# Side-chain replacements in a nanobody against a bAvd-like protein

The target was a bAvd-like domain-containing protein from the Parcubacteria group.

Target sequence: MQKIKSVYIFWYSIYHLVPKTHRYTLALKIDTLFIELIEMSASASFVQKHDKIPYLRTAIRKLDTLKILLMVLWETRSIDTKKYELLSTPLDEIGKMLGGWLGQTEKASEISSRSRE

Starting nanobody (VHH), numbered sequentially: QVQLQESGGGLVQAGGSLRLSCAASGHTSTIKAMGWFRQAPGKEREFVGAIKWSSGSTSYADSVKDRFTISRDNAKNTVYLEMNNLKPEDTAVYYCAAGVLDSSMVTYEDYYPYWGQGTQVTVSS

Computed backbone of the complex, before any changes:
Amino acid sequence: MQKIKSVYIFWYSIYHLVPKTHRYTLALKIDTLFIELIEMSASASFVQKHDKIPYLRTAIRKLDTLKILLMVLWETRSIDTKKYELLSTPLDEIGKMLGGWLGQTEKASEISSRSRE
Amino acid sequence: QVQLQESGGGLVQAGGSLRLSCAASGHTSTIKAMGWFRQAPGKEREFVGAIKWSSGSTSYADSVKDRFTISRDNAKNTVYLEMNNLKPEDTAVYYCAAGVLDSSMVTYEDYYPYWGQGTQVTVSS
Repeated sequence: MQKIKSVYIFWYSIYHLVPKTHRYTLALKIDTLFIELIEMSASASFVQKHDKIPYLRTAIRKLDTLKILLMVLWETRSIDTKKYELLSTPLDEIGKMLGGWLGQTEKASEISSRSRE
Repeated sequence: QVQLQESGGGLVQAGGSLRLSCAASGHTSTIKAMGWFRQAPGKEREFVGAIKWSSGSTSYADSVKDRFTISRDNAKNTVYLEMNNLKPEDTAVYYCAAGVLDSSMVTYEDYYPYWGQGTQVTVSS
């Protein structure tokens, strides 16, 4: 959660530097995905083990889309390489953290199902 | 938001020393690194040095290495630039900057979303 917040604060600081061609289209979608990523990650914290799984899967999918759209911003020269690297590196780390959290949650849910037998 | 205010600039003779301060206010818990940059008249702004907030690890431009020291006051949200053996080519407006990411890219301006207003340092020959 804290790492996602830090990356969003950085994105917020550069959002207005994106050319108007993309600011209200591609950059707006990126901003929306950041907020949804925060929302899904927070929702996963509020629910029980098995119920976390849909939120974690949605968070990972939104993160993957977010990374692709940031790459498009970079490839269209709407953000420079240094800003792209400053965003993509921590987003890759967040992806590993969400994947690990999902894997642990799936194992815990599997164990609970067997113990009911 | 983070607000930065530099102080301690002024006129000094070559070979002299000066200490700059940068006070951070606002949402200072988001700060991960503080940097110093400078811009001489007619030149591009250049990296001087940086300090990572948690580790205290410092980095310096080659042109100021061994003459300038960055330190942090643990009790305050303040970073210092101690400048020794000053030369006329050190004459510039000095800017404090704050970054919010834990990153090795602290030498790049792009890393820093927050900037102070700058303080003038003039080194006379």

All structures and binding effects described here were computed, and none was measured experimentally.

## p.Ser104Thr/p.Met105Asp/p.Tyr108Asp

These three CDR3 replacements were predicted to be strongly unfavorable for binding, and the mutant could not be placed reliably on the target. In the starting design, binder Met105 lay against target Lys82, Glu85 and Leu86, Tyr108 against Lys82, and Ser104 had no stable contact. Substituting short carboxylates for two large side chains probably removed useful nonpolar surface, and Asp105 may also have been repelled by Glu85.

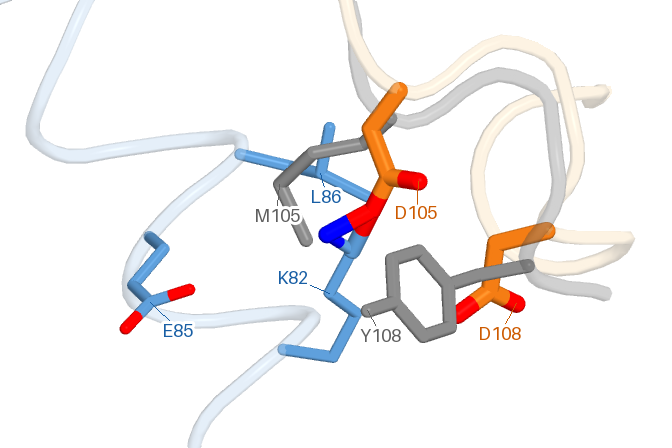
Close-up of p.Met105Asp/p.Tyr108Asp near target Lys82, Glu85 and Leu86, with old side chains gray, new ones orange and target residues blue. Here and below, any dashes link polar atoms that lie close in one sampled model; a bond that most other predictions lack is treated as absent in the text.

## p.Leu101Asn/p.Tyr108Glu/p.Tyr111Trp

Against the incumbent, still the starting design, this CDR3 combination was predicted to give a much poorer binder, with no dependable binding mode. Binder Leu101 had bridged two target helices, touching Ser6, Val7 and Phe10 on one and Leu86 on the other, while Tyr111 also met Leu86. Polar asparagine seemed ill suited to this largely hydrophobic patch, although the changes at 108 and 111 could have contributed.

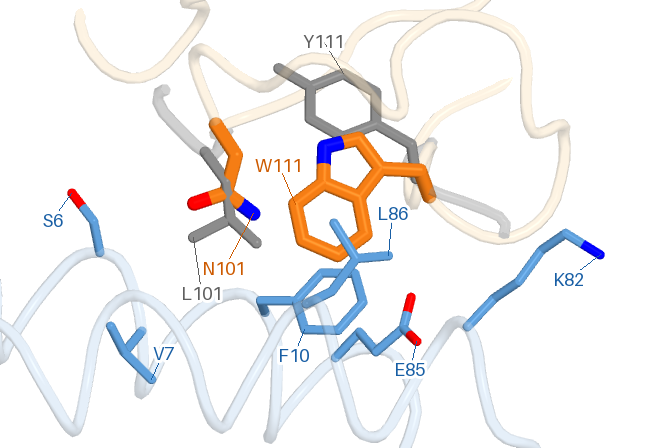
The p.Leu101Asn/p.Tyr111Trp side chains, overlaid on the earlier pose, near target Val7, Phe10 and Leu86.

## p.Tyr108Ile/p.Asp110Leu/p.Pro113Ala

With these CDR3 replacements in place, the nanobody plausibly bound far worse, according to the prediction, and its position became uncertain. Binder Asp110 had touched target Lys82 and formed a salt bridge with Lys83, despite lying near the like-charged Asp80. Pro113 had rested on target Ser13. Leucine could not preserve the ion pair, but its effect was inseparable from the loss of the tyrosine and proline.

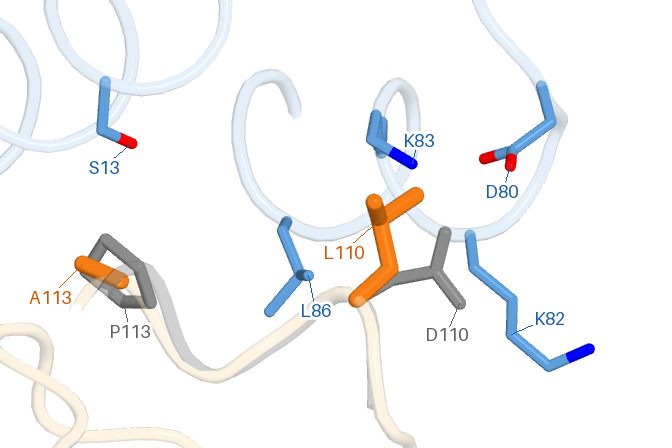
The p.Asp110Leu/p.Pro113Ala side chains, overlaid on the earlier pose, near target Ser13, Asp80, Lys82 and Lys83.

## p.Tyr108Arg/p.Asp110Thr/p.Pro113Ala

The computed verdict on this mutant was a severely impaired binder, again without a credible placement. Arginine put a positive charge where the tyrosine had met target Lys82, while threonine removed the acidic partner of Lys83. Both changes may have worsened the electrostatic match to these lysines, and Ala113 may have loosened the loop.

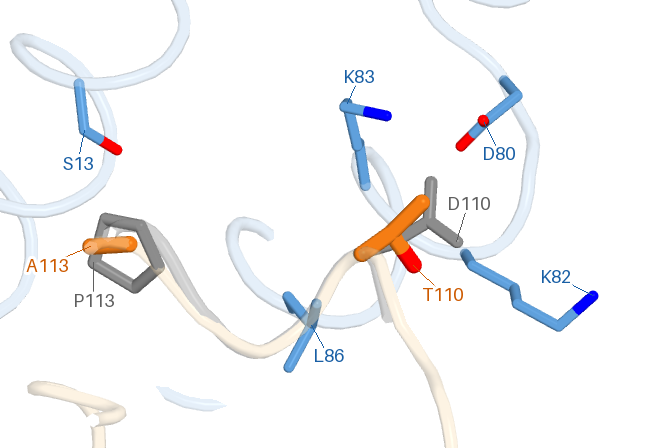
The p.Asp110Thr/p.Pro113Ala side chains, overlaid on the earlier pose, near target Ser13, Asp80, Lys82 and Lys83.

## p.Ser103Asp/p.Asp110Asn/p.Pro113Asn

This CDR3 set was predicted to be highly unfavorable, leaving the complex poorly defined. Binder Ser103 had only grazed target Leu86, a nonpolar neighbor unlikely to accommodate a charge. Asn110 kept the shape of aspartate without its attraction to target Lys83, and Asn113 replaced the rigid ring beside Ser13. The individual contributions remained unresolved.

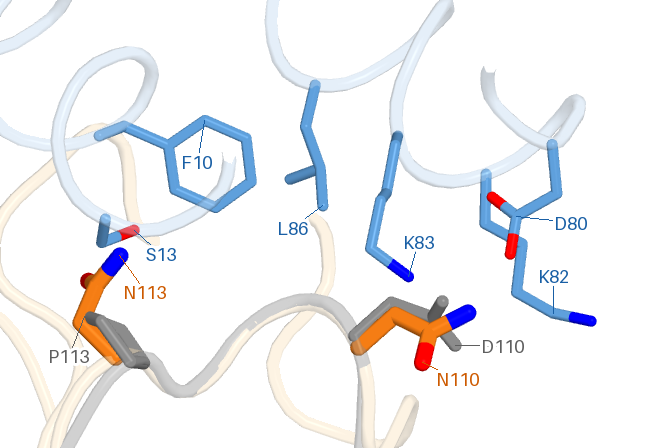
The p.Asp110Asn/p.Pro113Asn side chains, overlaid on the earlier pose, near target Phe10, Ser13, Asp80 and Lys83.

## p.Lys32Tyr

Relative to the incumbent, p.Lys32Tyr was predicted to yield a better binder, and it was carried forward. Neither lysine nor tyrosine at this CDR1 position touched the target consistently, so direct contacts did not explain the gain. An effect on loop conformation, or reduced positive charge facing a lysine-bearing target surface, was possible.

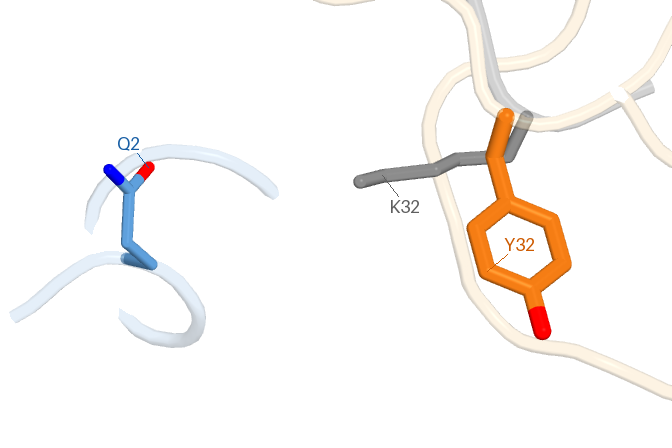
Close-up of p.Lys32Tyr with target Gln2.

## p.Val100Thr

With p.Val100Thr, the nanobody was expected to bind less well, and valine was retained. Binder Val100 in CDR3 had contacted target Ile9 and Phe10, whereas threonine reached only Ile9. Binder Asp102 gained backbone hydrogen bonds to target Lys3 and Ser6, but Leu101 lost contact with target Ser6, and Met105 with target Lys82. Because threonine and valine are similar in shape, the result suggested that this site preferred a methyl group to a hydroxyl.

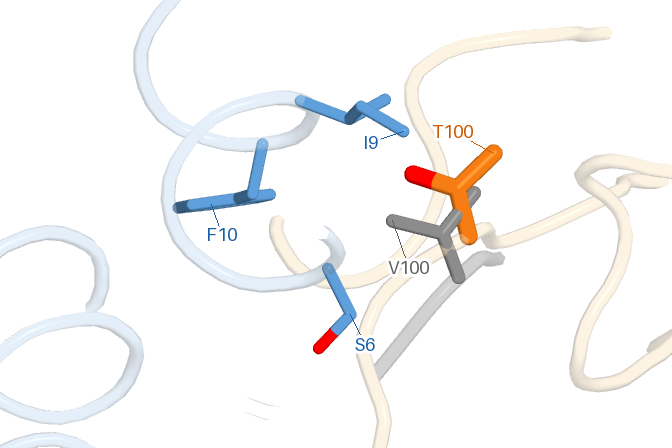
Close-up of p.Val100Thr with target Ser6, Ile9 and Phe10.

## p.Leu101Ile/p.Asp110Ser/p.Tyr111Arg

This mutant was modelled as a greatly impaired binder whose orientation could not be established. Isoleucine preserved hydrophobicity at 101 but branched closer to the backbone, which may have spoiled the fit among target Val7, Phe10 and Leu86. Ser110 gave up the salt bridge, and Arg111 placed a charge where an aromatic ring had covered target Leu86.

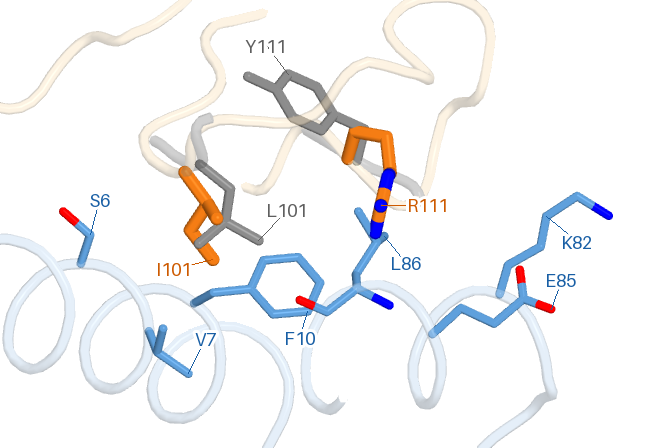
The p.Leu101Ile/p.Tyr111Arg side chains, overlaid on the earlier pose, near target Val7, Phe10, Lys82 and Leu86.

## p.Leu101Phe/p.Tyr108Leu/p.Tyr114Phe

These CDR3 replacements were markedly unfavorable for predicted binding, and no trustworthy complex emerged. Phenylalanine may have been too large for the space Leu101 occupied between the target helices. Leu108 removed the ring beside target Lys82, while binder Tyr114 had made only marginal contact with target Ile9. Keeping side chains hydrophobic was apparently insufficient.

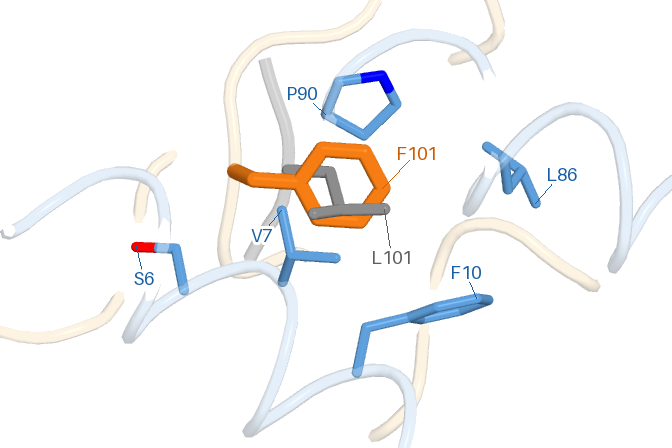
Close-up of p.Leu101Phe with target Ser6, Val7, Phe10, Leu86 and Pro90.

## p.Thr30Tyr

Compared with the incumbent, p.Thr30Tyr left predicted binding essentially unchanged and was not adopted. Both threonine and tyrosine at this CDR1 position rested against target Ile9. The site thus had room for an aromatic ring, but the larger side chain found no additional partner.

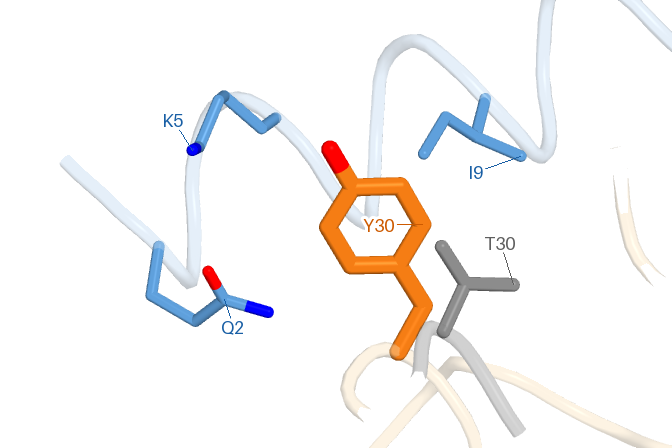
Close-up of p.Thr30Tyr with target Gln2, Lys5 and Ile9.

## p.Thr30Tyr/p.Met105Leu/p.Pro113Val

With these replacements together, the nanobody was predicted to bind better, and the mutant became the incumbent. Binder Tyr30 now touched target Gln2 as well as Ile9, and Val113 added Phe10 to the Ser13 contact made by proline. Leu105 kept target Leu86 but lost methionine's contact with Lys82, while binder Val100 lost Phe10.

Nonpolar side chains plausibly suited Phe10 and Leu86. Since Tyr30 alone had been neutral, the gain probably required at least one of the CDR3 changes, but neither was isolated.

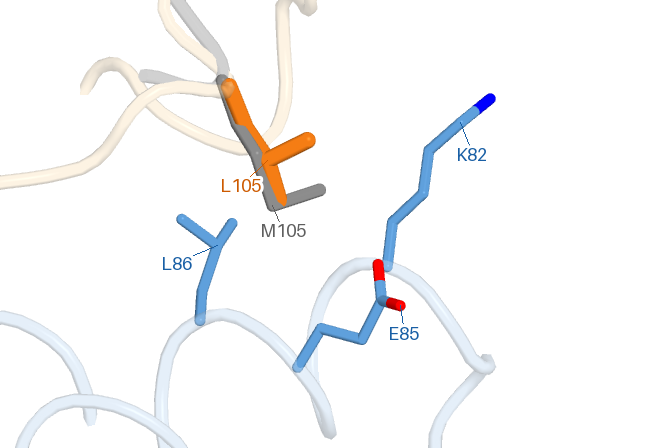
Close-up of p.Met105Leu with target Lys82, Glu85 and Leu86.

## p.Asp110Ile

The predicted verdict on p.Asp110Ile was a drastically impaired binder that no longer docked convincingly. Aspartate had touched target Lys82 and paired with Lys83. Isoleucine removed that charge and brought a bulky, branched hydrocarbon into polar surroundings. This single replacement showed that position 110 was sensitive, without distinguishing lost charge from poor fit.

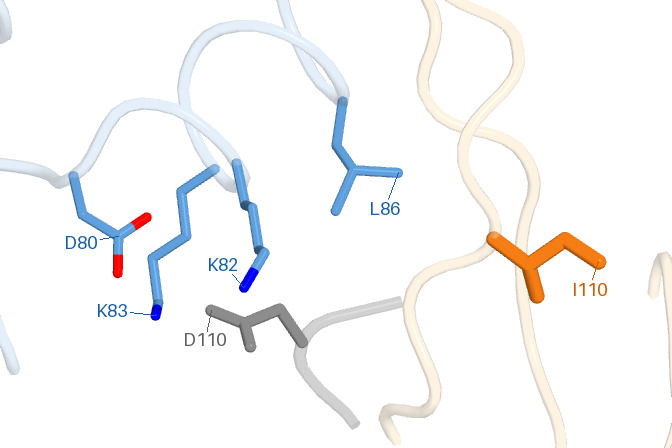
The p.Asp110Ile side chain, overlaid on the earlier pose, near target Asp80, Lys82, Lys83 and Leu86.

## p.Tyr30Phe

The p.Tyr30Phe replacement was roughly neutral for predicted binding, so the incumbent kept its tyrosine. Phenylalanine maintained the contacts with target Gln2 and Ile9 and also touched Lys5. The hydroxyl therefore appeared dispensable in this background, and the added contact brought no evident benefit.

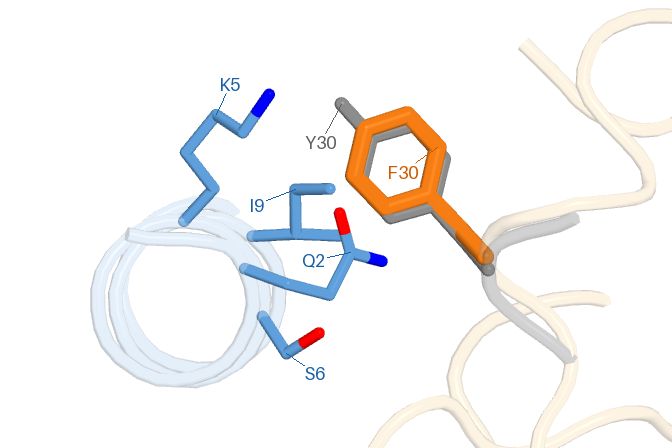
Close-up of p.Tyr30Phe with target Gln2, Lys5, Ser6 and Ile9.

## p.Gly99Ala/p.Ser104Asp/p.Asp110Ala

Against the incumbent, this CDR3 combination was predicted to produce a better binder, and all three replacements were kept. Positions 99 and 104 had no persistent target contact before or after. Ala110 lost the salt bridge and only brushed target Phe10 and Lys83. Elsewhere, binder Ser29 gained a backbone hydrogen bond to target Gln2, Tyr30 formed a hydrogen bond to Lys5, and Leu105 reached Lys82.

The salt bridge was thus dispensable here. Alanine may have relieved repulsion from target Asp80 without the bulk of isoleucine, while Ala99 may have stiffened the loop and Asp104 preserved the net charge. No replacement could be credited individually, and the similarly small Ser110 had fared badly in a different combination.

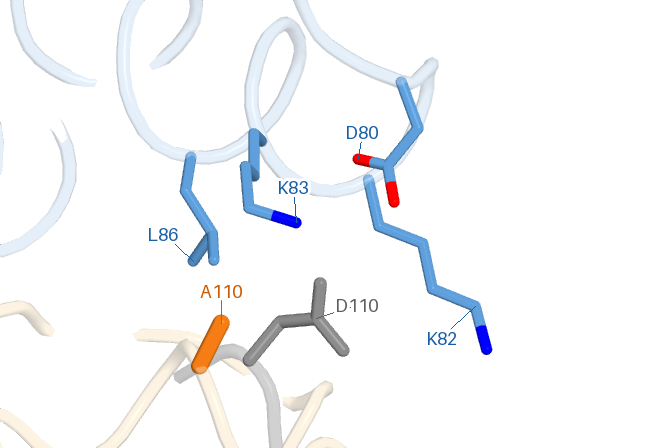
Close-up of p.Asp110Ala with target Asp80, Lys82, Lys83 and Leu86.

## p.Ser29Asn/p.Leu105Ile/p.Val113Arg

With these replacements, the nanobody was expected to bind far more weakly, and its placement was unreliable. Ile105 altered the branching of the side chain against target Lys82 and Leu86, and Arg113 introduced a long, charged group beside target Phe10 and Ser13. Either could have disturbed the fit. The hydrogen bond from CDR1 Ser29 to target Gln2 involved backbone, so asparagine need not have abolished it directly.

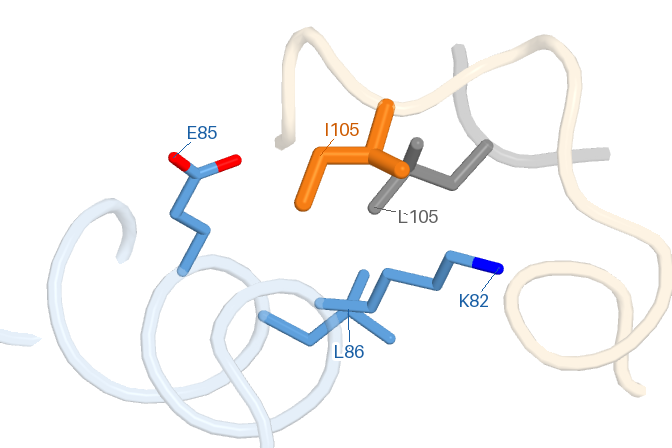
Close-up of p.Leu105Ile with target Lys82, Glu85 and Leu86.

## p.Ser103Thr

The p.Ser103Thr mutant was computed to be an impaired binder and was not retained. Threonine turned serine's glancing contact with target Leu86 into a fuller one, so the contacts did not account for the decline. Its extra methyl group may have strained the CDR3 conformation.

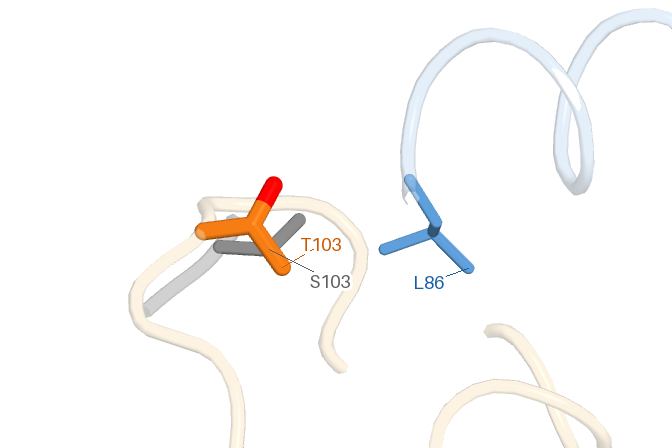
Close-up of p.Ser103Thr with target Leu86.

## Final design and target preferences

The best design carried p.Thr30Tyr/p.Lys32Tyr/p.Gly99Ala/p.Ser104Asp/p.Met105Leu/p.Asp110Ala/p.Pro113Val. It was predicted to bind far better than the starting nanobody, through a confidently modelled interface.

Final sequence: QVQLQESGGGLVQAGGSLRLSCAASGHTSYIYAMGWFRQAPGKEREFVGAIKWSSGSTSYADSVKDRFTISRDNAKNTVYLEMNNLKPEDTAVYYCAAAVLDSDLVTYEAYYVYWGQGTQVTVSS

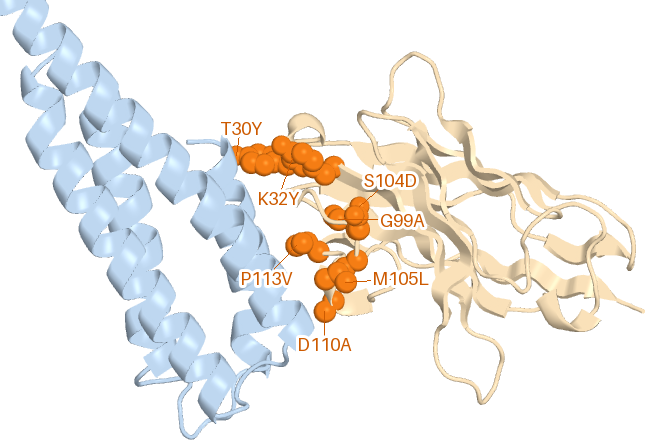
The whole final complex, with the target pale blue, the binder pale orange and side chains differing from the start as orange spheres.

The predictions favored nonpolar CDR3 side chains of moderate size across two target helices. Binder Leu101 occupied the center, against target Ser6, Val7, Phe10 and Leu86. It was flanked by Val100 on target Ser6 and Ile9, Val113 on Phe10 and Ser13, Leu105 on Lys82 and Leu86, and Tyr111 on Leu86.

At the polar margins, the predictions favored tyrosines that combined surface contact with hydrogen bonding. Binder Tyr108 lay against target Lys82, Lys83 and Leu86 and hydrogen-bonded to Asp80 and Lys83. In CDR1, Tyr30 covered target Gln2 and Ile9 and bonded to Lys5, although phenylalanine had served comparably in an earlier background, and Ser29 made a backbone hydrogen bond to Gln2. Tyr32 helped without stable contact, and position 110 accommodated aspartate or, alongside Ala99 and Asp104, alanine.

The clearest choices to avoid were isoleucine at 110 and threonine at 100 or 103, each of which weakened predicted binding on its own. Replacing Leu101, Tyr108 or Tyr111, or placing a charge at 105 or 113, was also disfavored, though only ever in combination with other changes.